# Design review: a minibinder against a Methylobrevis albus acyltransferase

The target is the RTX toxin-activating lysine-acyltransferase from Methylobrevis albus.

Target sequence: MAKKSIEPEFPSKDAIHLYGALSFLYFRSPRHRDWPFHAIRRVIQPPIDLQQVKIFYQDGIPRGAVTWGLLGEDAERRVMANQMLEPAQWRSGKSFWLMDVLAPYEQGSAVQIIRWVKKNLPDSIDRFRFARIGADGAPKRIVESRRLRGASWGARVLSDLA

Starting binder: DDDDMSPEEKLALLIEDYFAQNGDDGDPEFMRLLEILYFSDDPEAEAAAEAALVSILRAALSSSGSSSELSSLFRSFLSSR

This is the structural model for those sequences.
Amino acid sequence: MAKKSIEPEFPSKDAIHLYGALSFLYFRSPRHRDWPFHAIRRVIQPPIDLQQVKIFYQDGIPRGAVTWGLLGEDAERRVMANQMLEPAQWRSGKSFWLMDVLAPYEQGSAVQIIRWVKKNLPDSIDRFRFARIGADGAPKRIVESRRLRGASWGARVLSDLA
Amino acid sequence: DDDDMSPEEKLALLIEDYFAQNGDDGDPEFMRLLEILYFSDDPEAEAAAEAALVSILRAALSSSGSSSELSSLFRSFLSSR
Repeated sequence: MAKKSIEPEFPSKDAIHLYGALSFLYFRSPRHRDWPFHAIRRVIQPPIDLQQVKIFYQDGIPRGAVTWGLLGEDAERRVMANQMLEPAQWRSGKSFWLMDVLAPYEQGSAVQIIRWVKKNLPDSIDRFRFARIGADGAPKRIVESRRLRGASWGARVLSDLA
Repeated sequence: DDDDMSPEEKLALLIEDYFAQNGDDGDPEFMRLLEILYFSDDPEAEAAAEAALVSILRAALSSSGSSSELSSLFRSFLSSR
């Protein structure tokens, strides 16, 4: 059994690039651009360390991103209660959650990101959830998208939190 | 059979079929309207976007000679909203 390396202290060049790309996009997100940098770290570092991030490029420039978590019951309750996750909670179970979808440039890009997720979700995972965030920065709705038949996907509101 | 589906789920299936027929890039207007529907918290904007999307889906189903299942799903969606 191979020993687990100290990955946070020895990041690959790709991991370093992801910090730059994600930070770039978060700084342009209307919801996040006034966050202090230590708060931004809390949403970029865990998914980068876990490789639970995808950056979407146009002409070599980051234009969108998605981060996700595999949440246990306690982590799921924290997200629904508008609480930040501890780093270990980003991979604490089997409930697939989109944590952030960043598309601050072109209208429709967030939809393309959701389409990418539907195409790339492992076959063993039959649904994902995300929070729709209101103008005050708090979740207003929890939405679940589920495989219905074949490759088809449905969506429903699990709860209104407003 | 779609008897237990919410209107939102019915619409989601129709949108998935639209992409299956027209590609994932989509028409820019279709994509803009979907972004409003998925991510806006303005109910008036959501209702207007839904109405515009329904118009696009109706035209697409008519011109494509769609299956009876898709046409039935569309009618079911219209009756349930």

Nothing here was measured in a lab: structures and outcomes alike are computed predictions.

## Step 1: M to V at position 31

Binder M31, in helix 2, packs against target V111 and Q112. With valine there, predicted target engagement falls below that of the starting design, which remains the incumbent. The variant has no reliable pose to inspect, but a short, branched side chain may not cover the surface that methionine reaches.

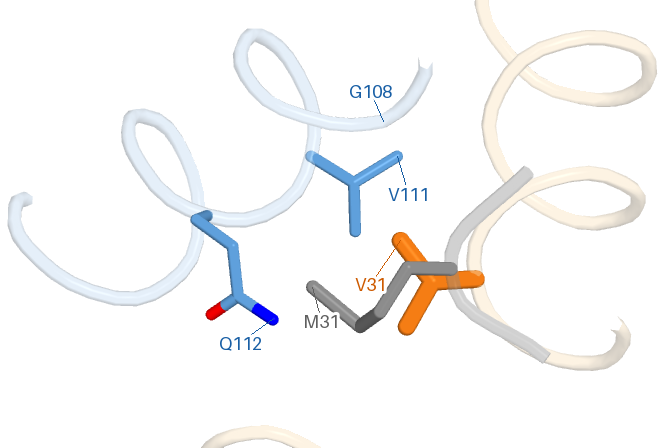
M to V at position 31 beside target G108, V111 and Q112, with the old side chain gray, the new one orange and target residues blue. Here and below, any dashes link polar atoms that lie close in one sampled model; a bond that most other predictions lack is treated as absent in the text.

## Step 2: E to D at position 9, E to L at position 46

Binder E9, in helix 1, shares a backbone hydrogen bond with target A155 and rests on R156. Binder E46, in helix 3, forms salt bridges with target R132 and R141. The two substitutions enhance predicted affinity, and both are carried forward.

D9 bonds to the target's A155 backbone and gains a salt bridge with R146, while L46 makes no lasting contact. The shorter acid may suit R146 better, though neither mutation can be credited alone.

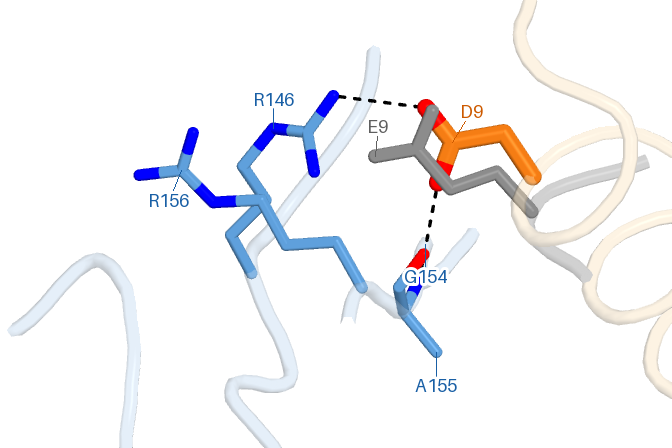
E to D at position 9, with target R146, A155 and R156.

## Step 3: E to T at position 16, E to A at position 35

Binder E16, in helix 1, pairs with target R115 and K118. Binder E35, in helix 2, hydrogen-bonds to the backbone of target G108, S109 and A110 and packs around them. Introducing both mutations is expected to lower binding, so the incumbent stays.

T16 hydrogen-bonds to target S152, A35 only packs on Q107, and binder D9 loses its polar contacts. Removing two well-paired carboxylates probably explains the decline, in unknown shares.

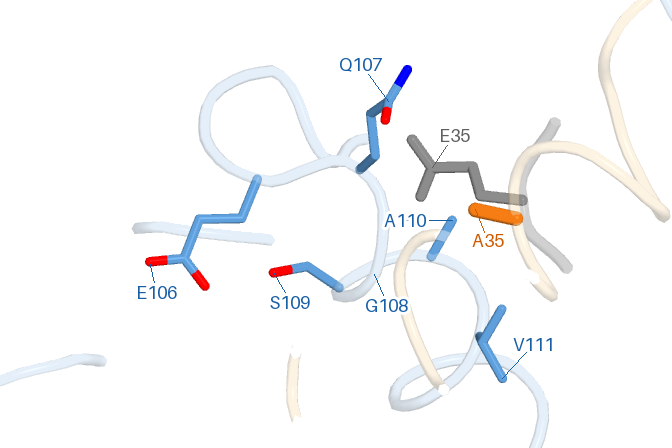
E to A at position 35, with target Q107, G108, S109 and A110.

## Step 4: L to V at position 13, E to L at position 16

In binder helix 1, L13 lies against target L148, and E16 bridges to R115 and K118. With this pair of mutations, predicted binding suffers badly, and both are dropped. No dependable pose emerges. Leucine cannot pair with positive charges and valine may fall short of L148, so either could contribute.

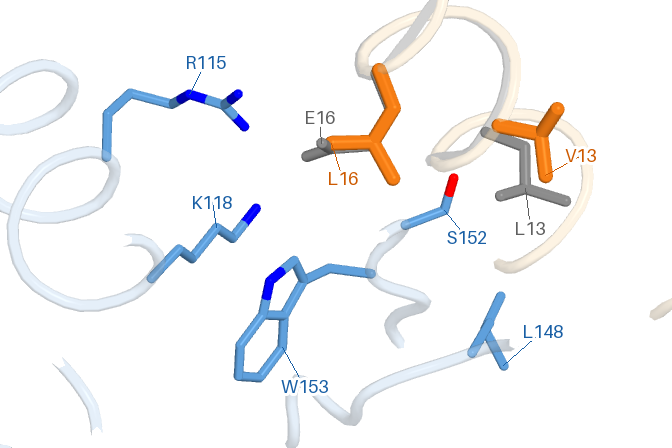
L to V at position 13 and E to L at position 16, laid onto the earlier pose near target R115, K118 and L148.

## Step 5: L to Y at position 37

Binder L37, in helix 2, only grazes target R132. Tyrosine makes the design bind far better in the prediction, and the variant becomes the incumbent.

The Y37 backbone hydrogen-bonds to target R132. Elsewhere, binder E16, D24 and F39 gain packing on target W153, R115 and I114, respectively. Since the new bond does not use the ring, the benefit may be indirect, through a better-seated helix.

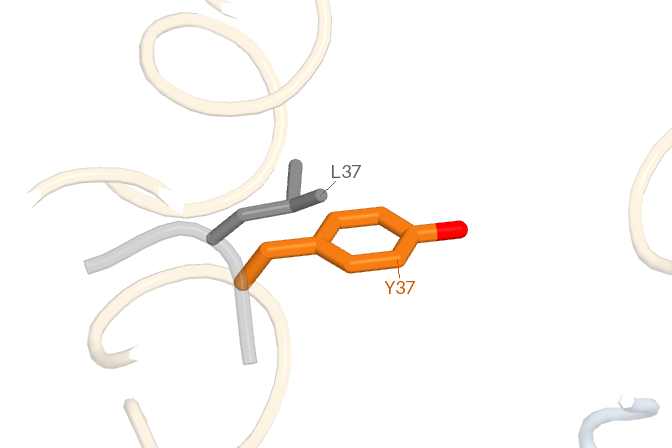
L to Y at position 37, with no target residue near enough to be drawn.

## Step 6: M to Y at position 5

Binder M5, in the N-terminal loop, has no regular contact with the target. Modelled engagement with tyrosine is comparable to the incumbent's, and the mutation is not kept. Y5 reaches target L148, but a contact from a possibly mobile tail seems to be worth little.

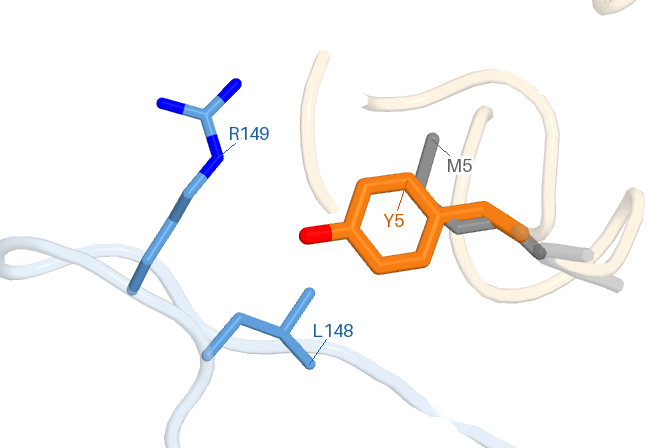
M to Y at position 5, with target L148 and R149.

## Step 7: A to S at position 12, P to D at position 43

Binder A12, in helix 1, sits against target G154, while P43, in helix 3, makes no consistent contact. Together the substitutions increase predicted affinity, and both join the incumbent.

S12 hydrogen-bonds to the target's W153 backbone and packs on G154 and A155. D43 forms a salt bridge with target R141. A small hydroxyl suits an exposed strand backbone and an acid suits arginine, so either or both may account for the gain.

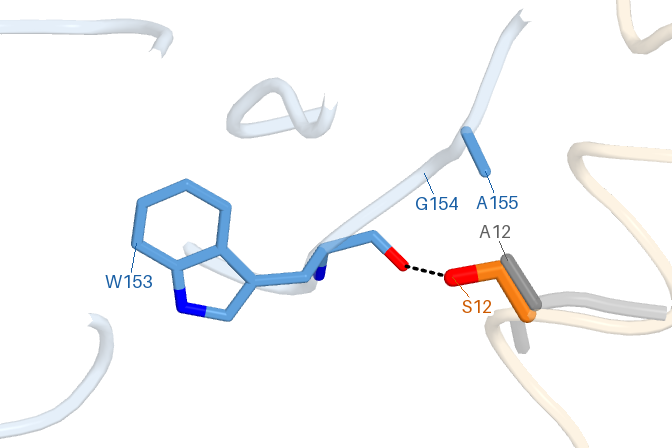
A to S at position 12, with target W153, G154 and A155.

## Step 8: S to G at position 40

Binder S40, in the loop after helix 2, brushes target R132. Introducing glycine is predicted to leave binding much as it is, and the incumbent stands. G40 lightly touches target R132 and I133, which suggests that the serine side chain contributes little.

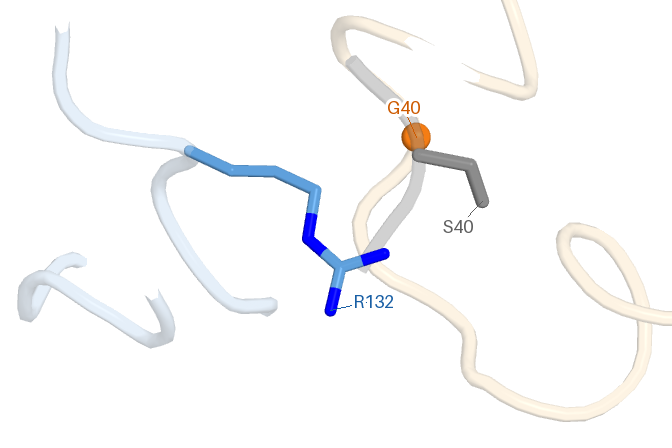
S to G at position 40, with target R132.

## Step 9: E to V at position 8, E to T at position 35

Binder E8, in helix 1, makes only glancing contact with target A155, whereas E35 bonds to the backbone from target G108 to A110. Computed binding suffers heavily with the two mutations, and neither is retained.

The model finds no convincing pose. The loss of E35 is the likelier cause, since threonine is short and uncharged, but E8 is not tested separately.

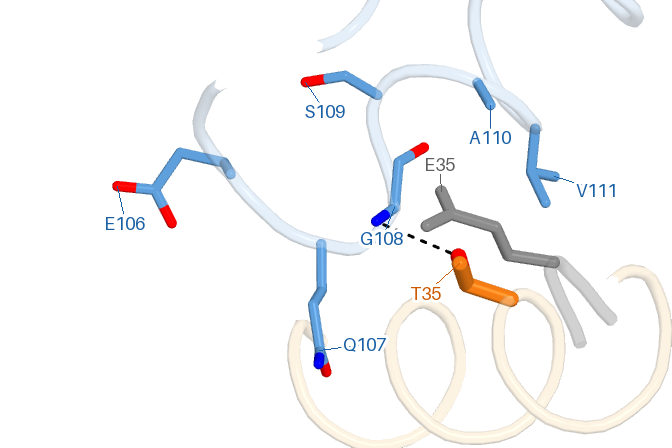
E to T at position 35, with target G108, S109 and A110.

## Step 10: A to E at position 59

Binder A59, in helix 3, has no stable contact with the target. Glutamate makes the design a better predicted binder, and it is adopted.

E59 makes no stable contact either. Binder Y38 gains packing on target F130, and the D41 backbone now bonds to target R141 as its bond to A135 disappears. These distant shifts do not clearly explain the result.

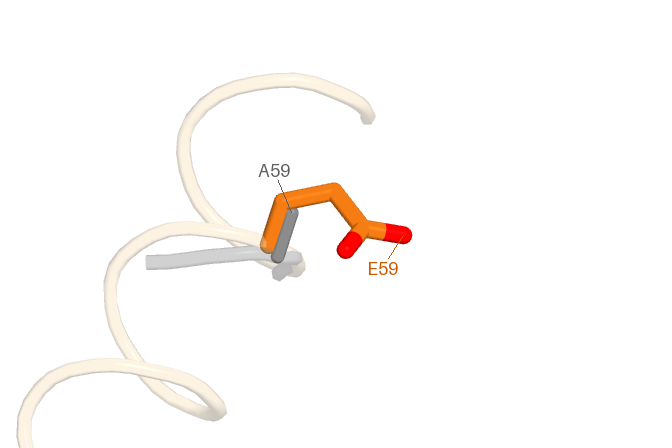
A to E at position 59, with no target residue within drawing range.

## Step 11: M to Y at position 5

Binder M5 still has no settled contact in the current incumbent. The predicted effect of tyrosine on target engagement is negligible, so methionine stays. As in step 6, Y5 packs on target L148, suggesting that extra contact at this edge does not by itself help.

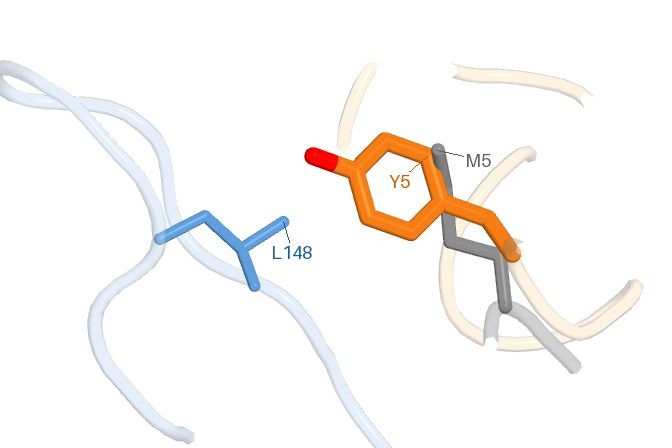
M to Y at position 5, with target L148.

## Step 12: M to V at position 31

Binder M31 continues to pack on target V111 and Q112. The valine substitution reduces predicted affinity and is discarded.

This time there is a pose to read. V31 touches target G108 and V111 but no longer Q112, and binder D25 also loses its hydrogen bond to Q112. Methionine's length probably helps hold this part of the binder against the target helix.

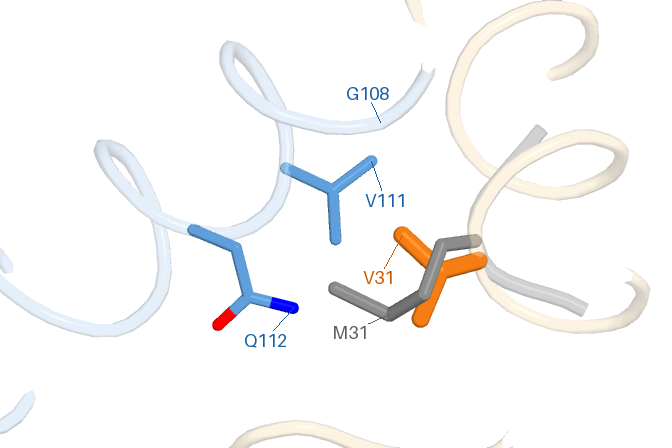
M to V at position 31, with target G108, V111 and Q112.

## Step 13: E to D at position 16

Binder E16 forms salt bridges with target R115 and K118 and packs on W153. Introducing aspartate is expected to weaken binding, and the incumbent is unchanged.

D16 keeps both salt bridges but swaps the packing on W153 for a hydrogen bond to its backbone. Binder Y38 and S40 lose contacts with target F130 and R132, respectively. Charge alone appears insufficient here: glutamate's extra methylene may provide both packing and the spacing the binder needs.

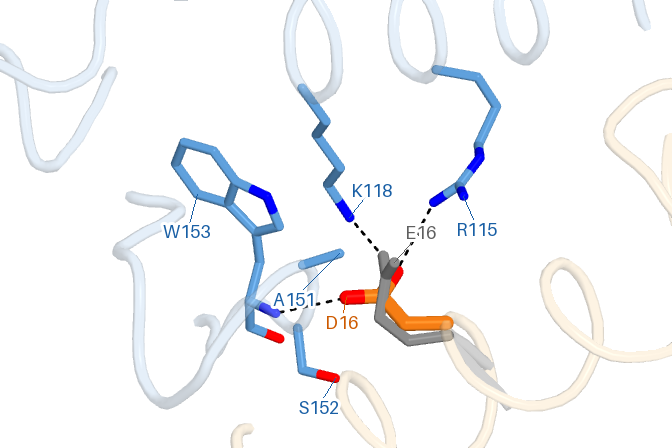
E to D at position 16, with target R115, K118 and W153.

## Step 14: E to K at position 35

Binder E35 hydrogen-bonds to the backbone of target G108, S109 and A110, where a target helix begins. With lysine, predicted binding drops sharply, and glutamate stays.

K35 loses all of those bonds and merely skims target V111. The start of a helix exposes backbone NH groups and a partial positive charge, so a carboxylate probably caps it in a way lysine cannot. That also fits the alanine and threonine variants of steps 3 and 9.

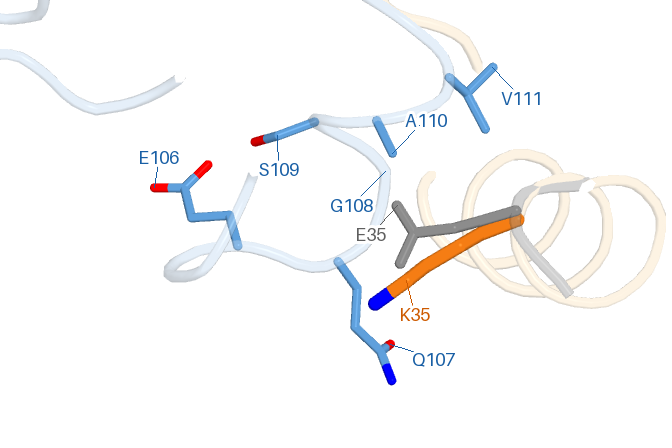
E to K at position 35, with target G108, S109, A110 and V111.

## Step 15: D to I at position 2

Binder D2, in the N-terminal loop, has no persistent target contact. With isoleucine the design is predicted to bind no differently, and the mutation is set aside. I2 likewise finds no partner, which presumably explains why such a large change in chemistry matters so little.

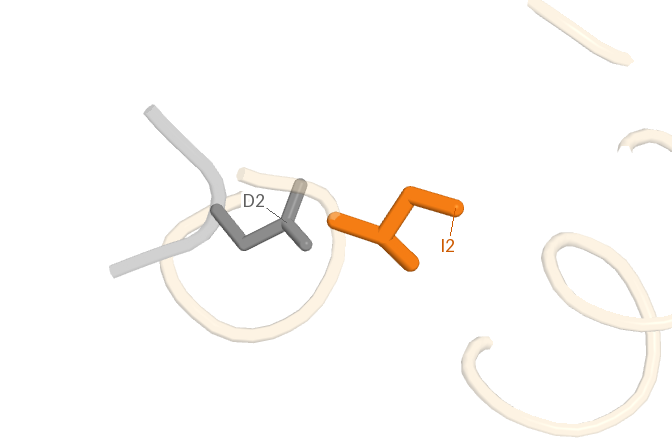
D to I at position 2, with the old binder laid onto the new pose and no target residue close enough to draw.

## Step 16: L to M at position 46

Binder L46, in helix 3, now packs against target R132. Methionine lowers modelled engagement relative to the incumbent and is not kept.

M46 also packs on R132, but binder Y37 loses its backbone bond to that residue, and D25 and Y38 lose contact with target Q112 and I114, respectively. The more flexible methionine may support the neighbouring helix less well, although the local contact does not show this.

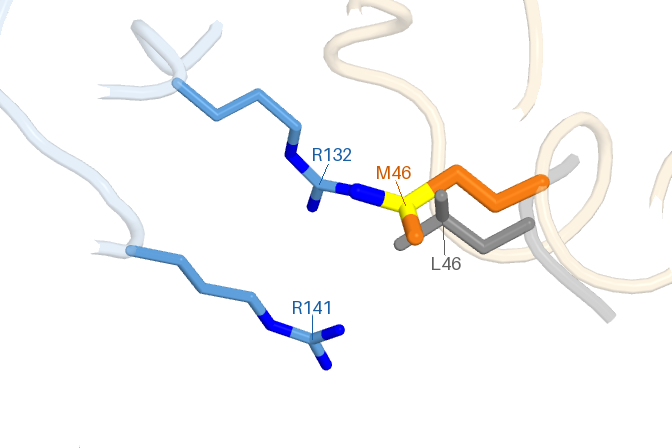
L to M at position 46, with target R132 and R141.

## Step 17: M to Y at position 5, M to V at position 31

Binder M5 lacks a regular partner, and M31 rests on target V111 and Q112. The combined substitutions greatly reduce predicted affinity, and the incumbent holds.

Y5 again reaches target L148, while binder V31 and D25 again lose Q112. Steps 11 and 12 point to valine as the main liability, but the contacts do not explain why the pair falls further than valine alone.

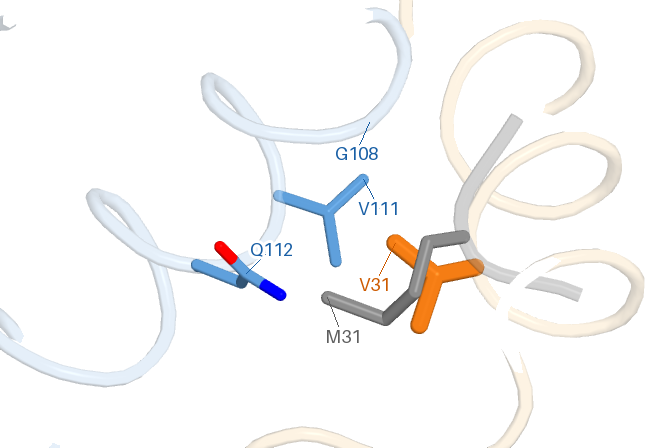
M to V at position 31, with target G108, V111 and Q112.

## Step 18: F to Y at position 19, D to K at position 24

Binder F19, in helix 1, packs on target R115. Binder D24, in the following loop, also lies against R115 and forms salt bridges with it and K119. Introducing both mutations is predicted to lower binding steeply, and neither is carried forward.

Y19 still packs on R115, but K24 has no steady partner, and binder E16 loses its R115 salt bridge too. Placing lysine beside a positive patch is the probable cause, though tyrosine's part is not isolated.

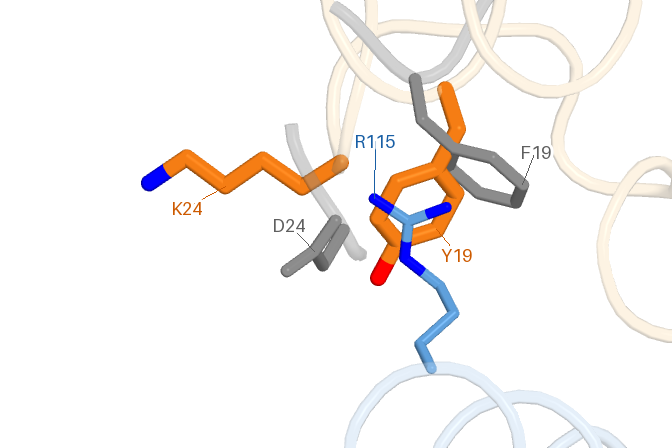
F to Y at position 19 and D to K at position 24 near target R115, with the old binder laid onto the new pose.

## The resulting design

The best design overall is the incumbent from step 10. It carries D9, S12, Y37, D43, L46 and E59, has a confidently modelled interface, and is predicted to bind far better than the start.

Final binder: DDDDMSPEDKLSLLIEDYFAQNGDDGDPEFMRLLEIYYFSDDDEALAAAEAALVSILREALSSSGSSSELSSLFRSFLSSR

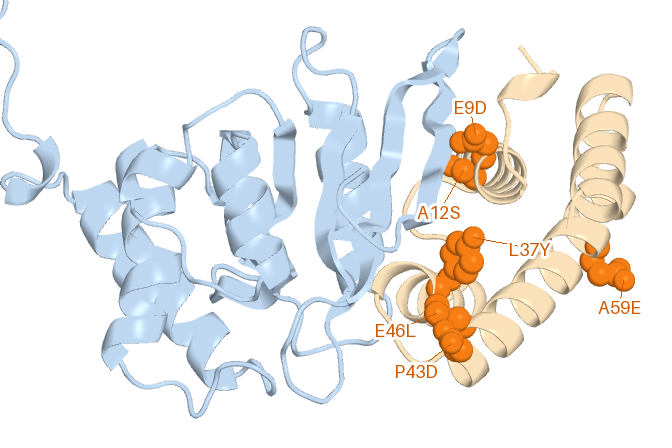
The whole final complex, with the target pale blue, the binder pale orange and side chains that differ from the start as orange spheres.

## What this target wants

The predictions favor acids placed against the target's positive groups. Binder E35 caps the helix beginning near target G108 to A110, and E16 pairs with R115 and K118, where glutamate does better than aspartate. Binder D24 meets target R115 and K119, D9 meets R146 and D43 meets R141, though these three are only tested alongside other mutations.

The favored design also covers the target's nonpolar surface. Binder M31 needs its reach across target V111 and Q112, and L13 lies on L148. Binder L34, Y38 and F39, never varied, together cover target V101, A110, V111, I114 and F130. A small hydroxyl at binder position 12 fits beside the W153 backbone. Near target R132, the predictions prefer tyrosine to leucine at binder position 37 and leucine to methionine at 46. Glutamate at 59 is favored for reasons that remain unclear.

The predictions argue against shortening binder positions 16 or 31, removing the acids at 16 or 35, and placing lysine at 35 or, less certainly, 24. The mutations tried singly at positions 2, 5 and 40 make little computed difference, even when they add a contact.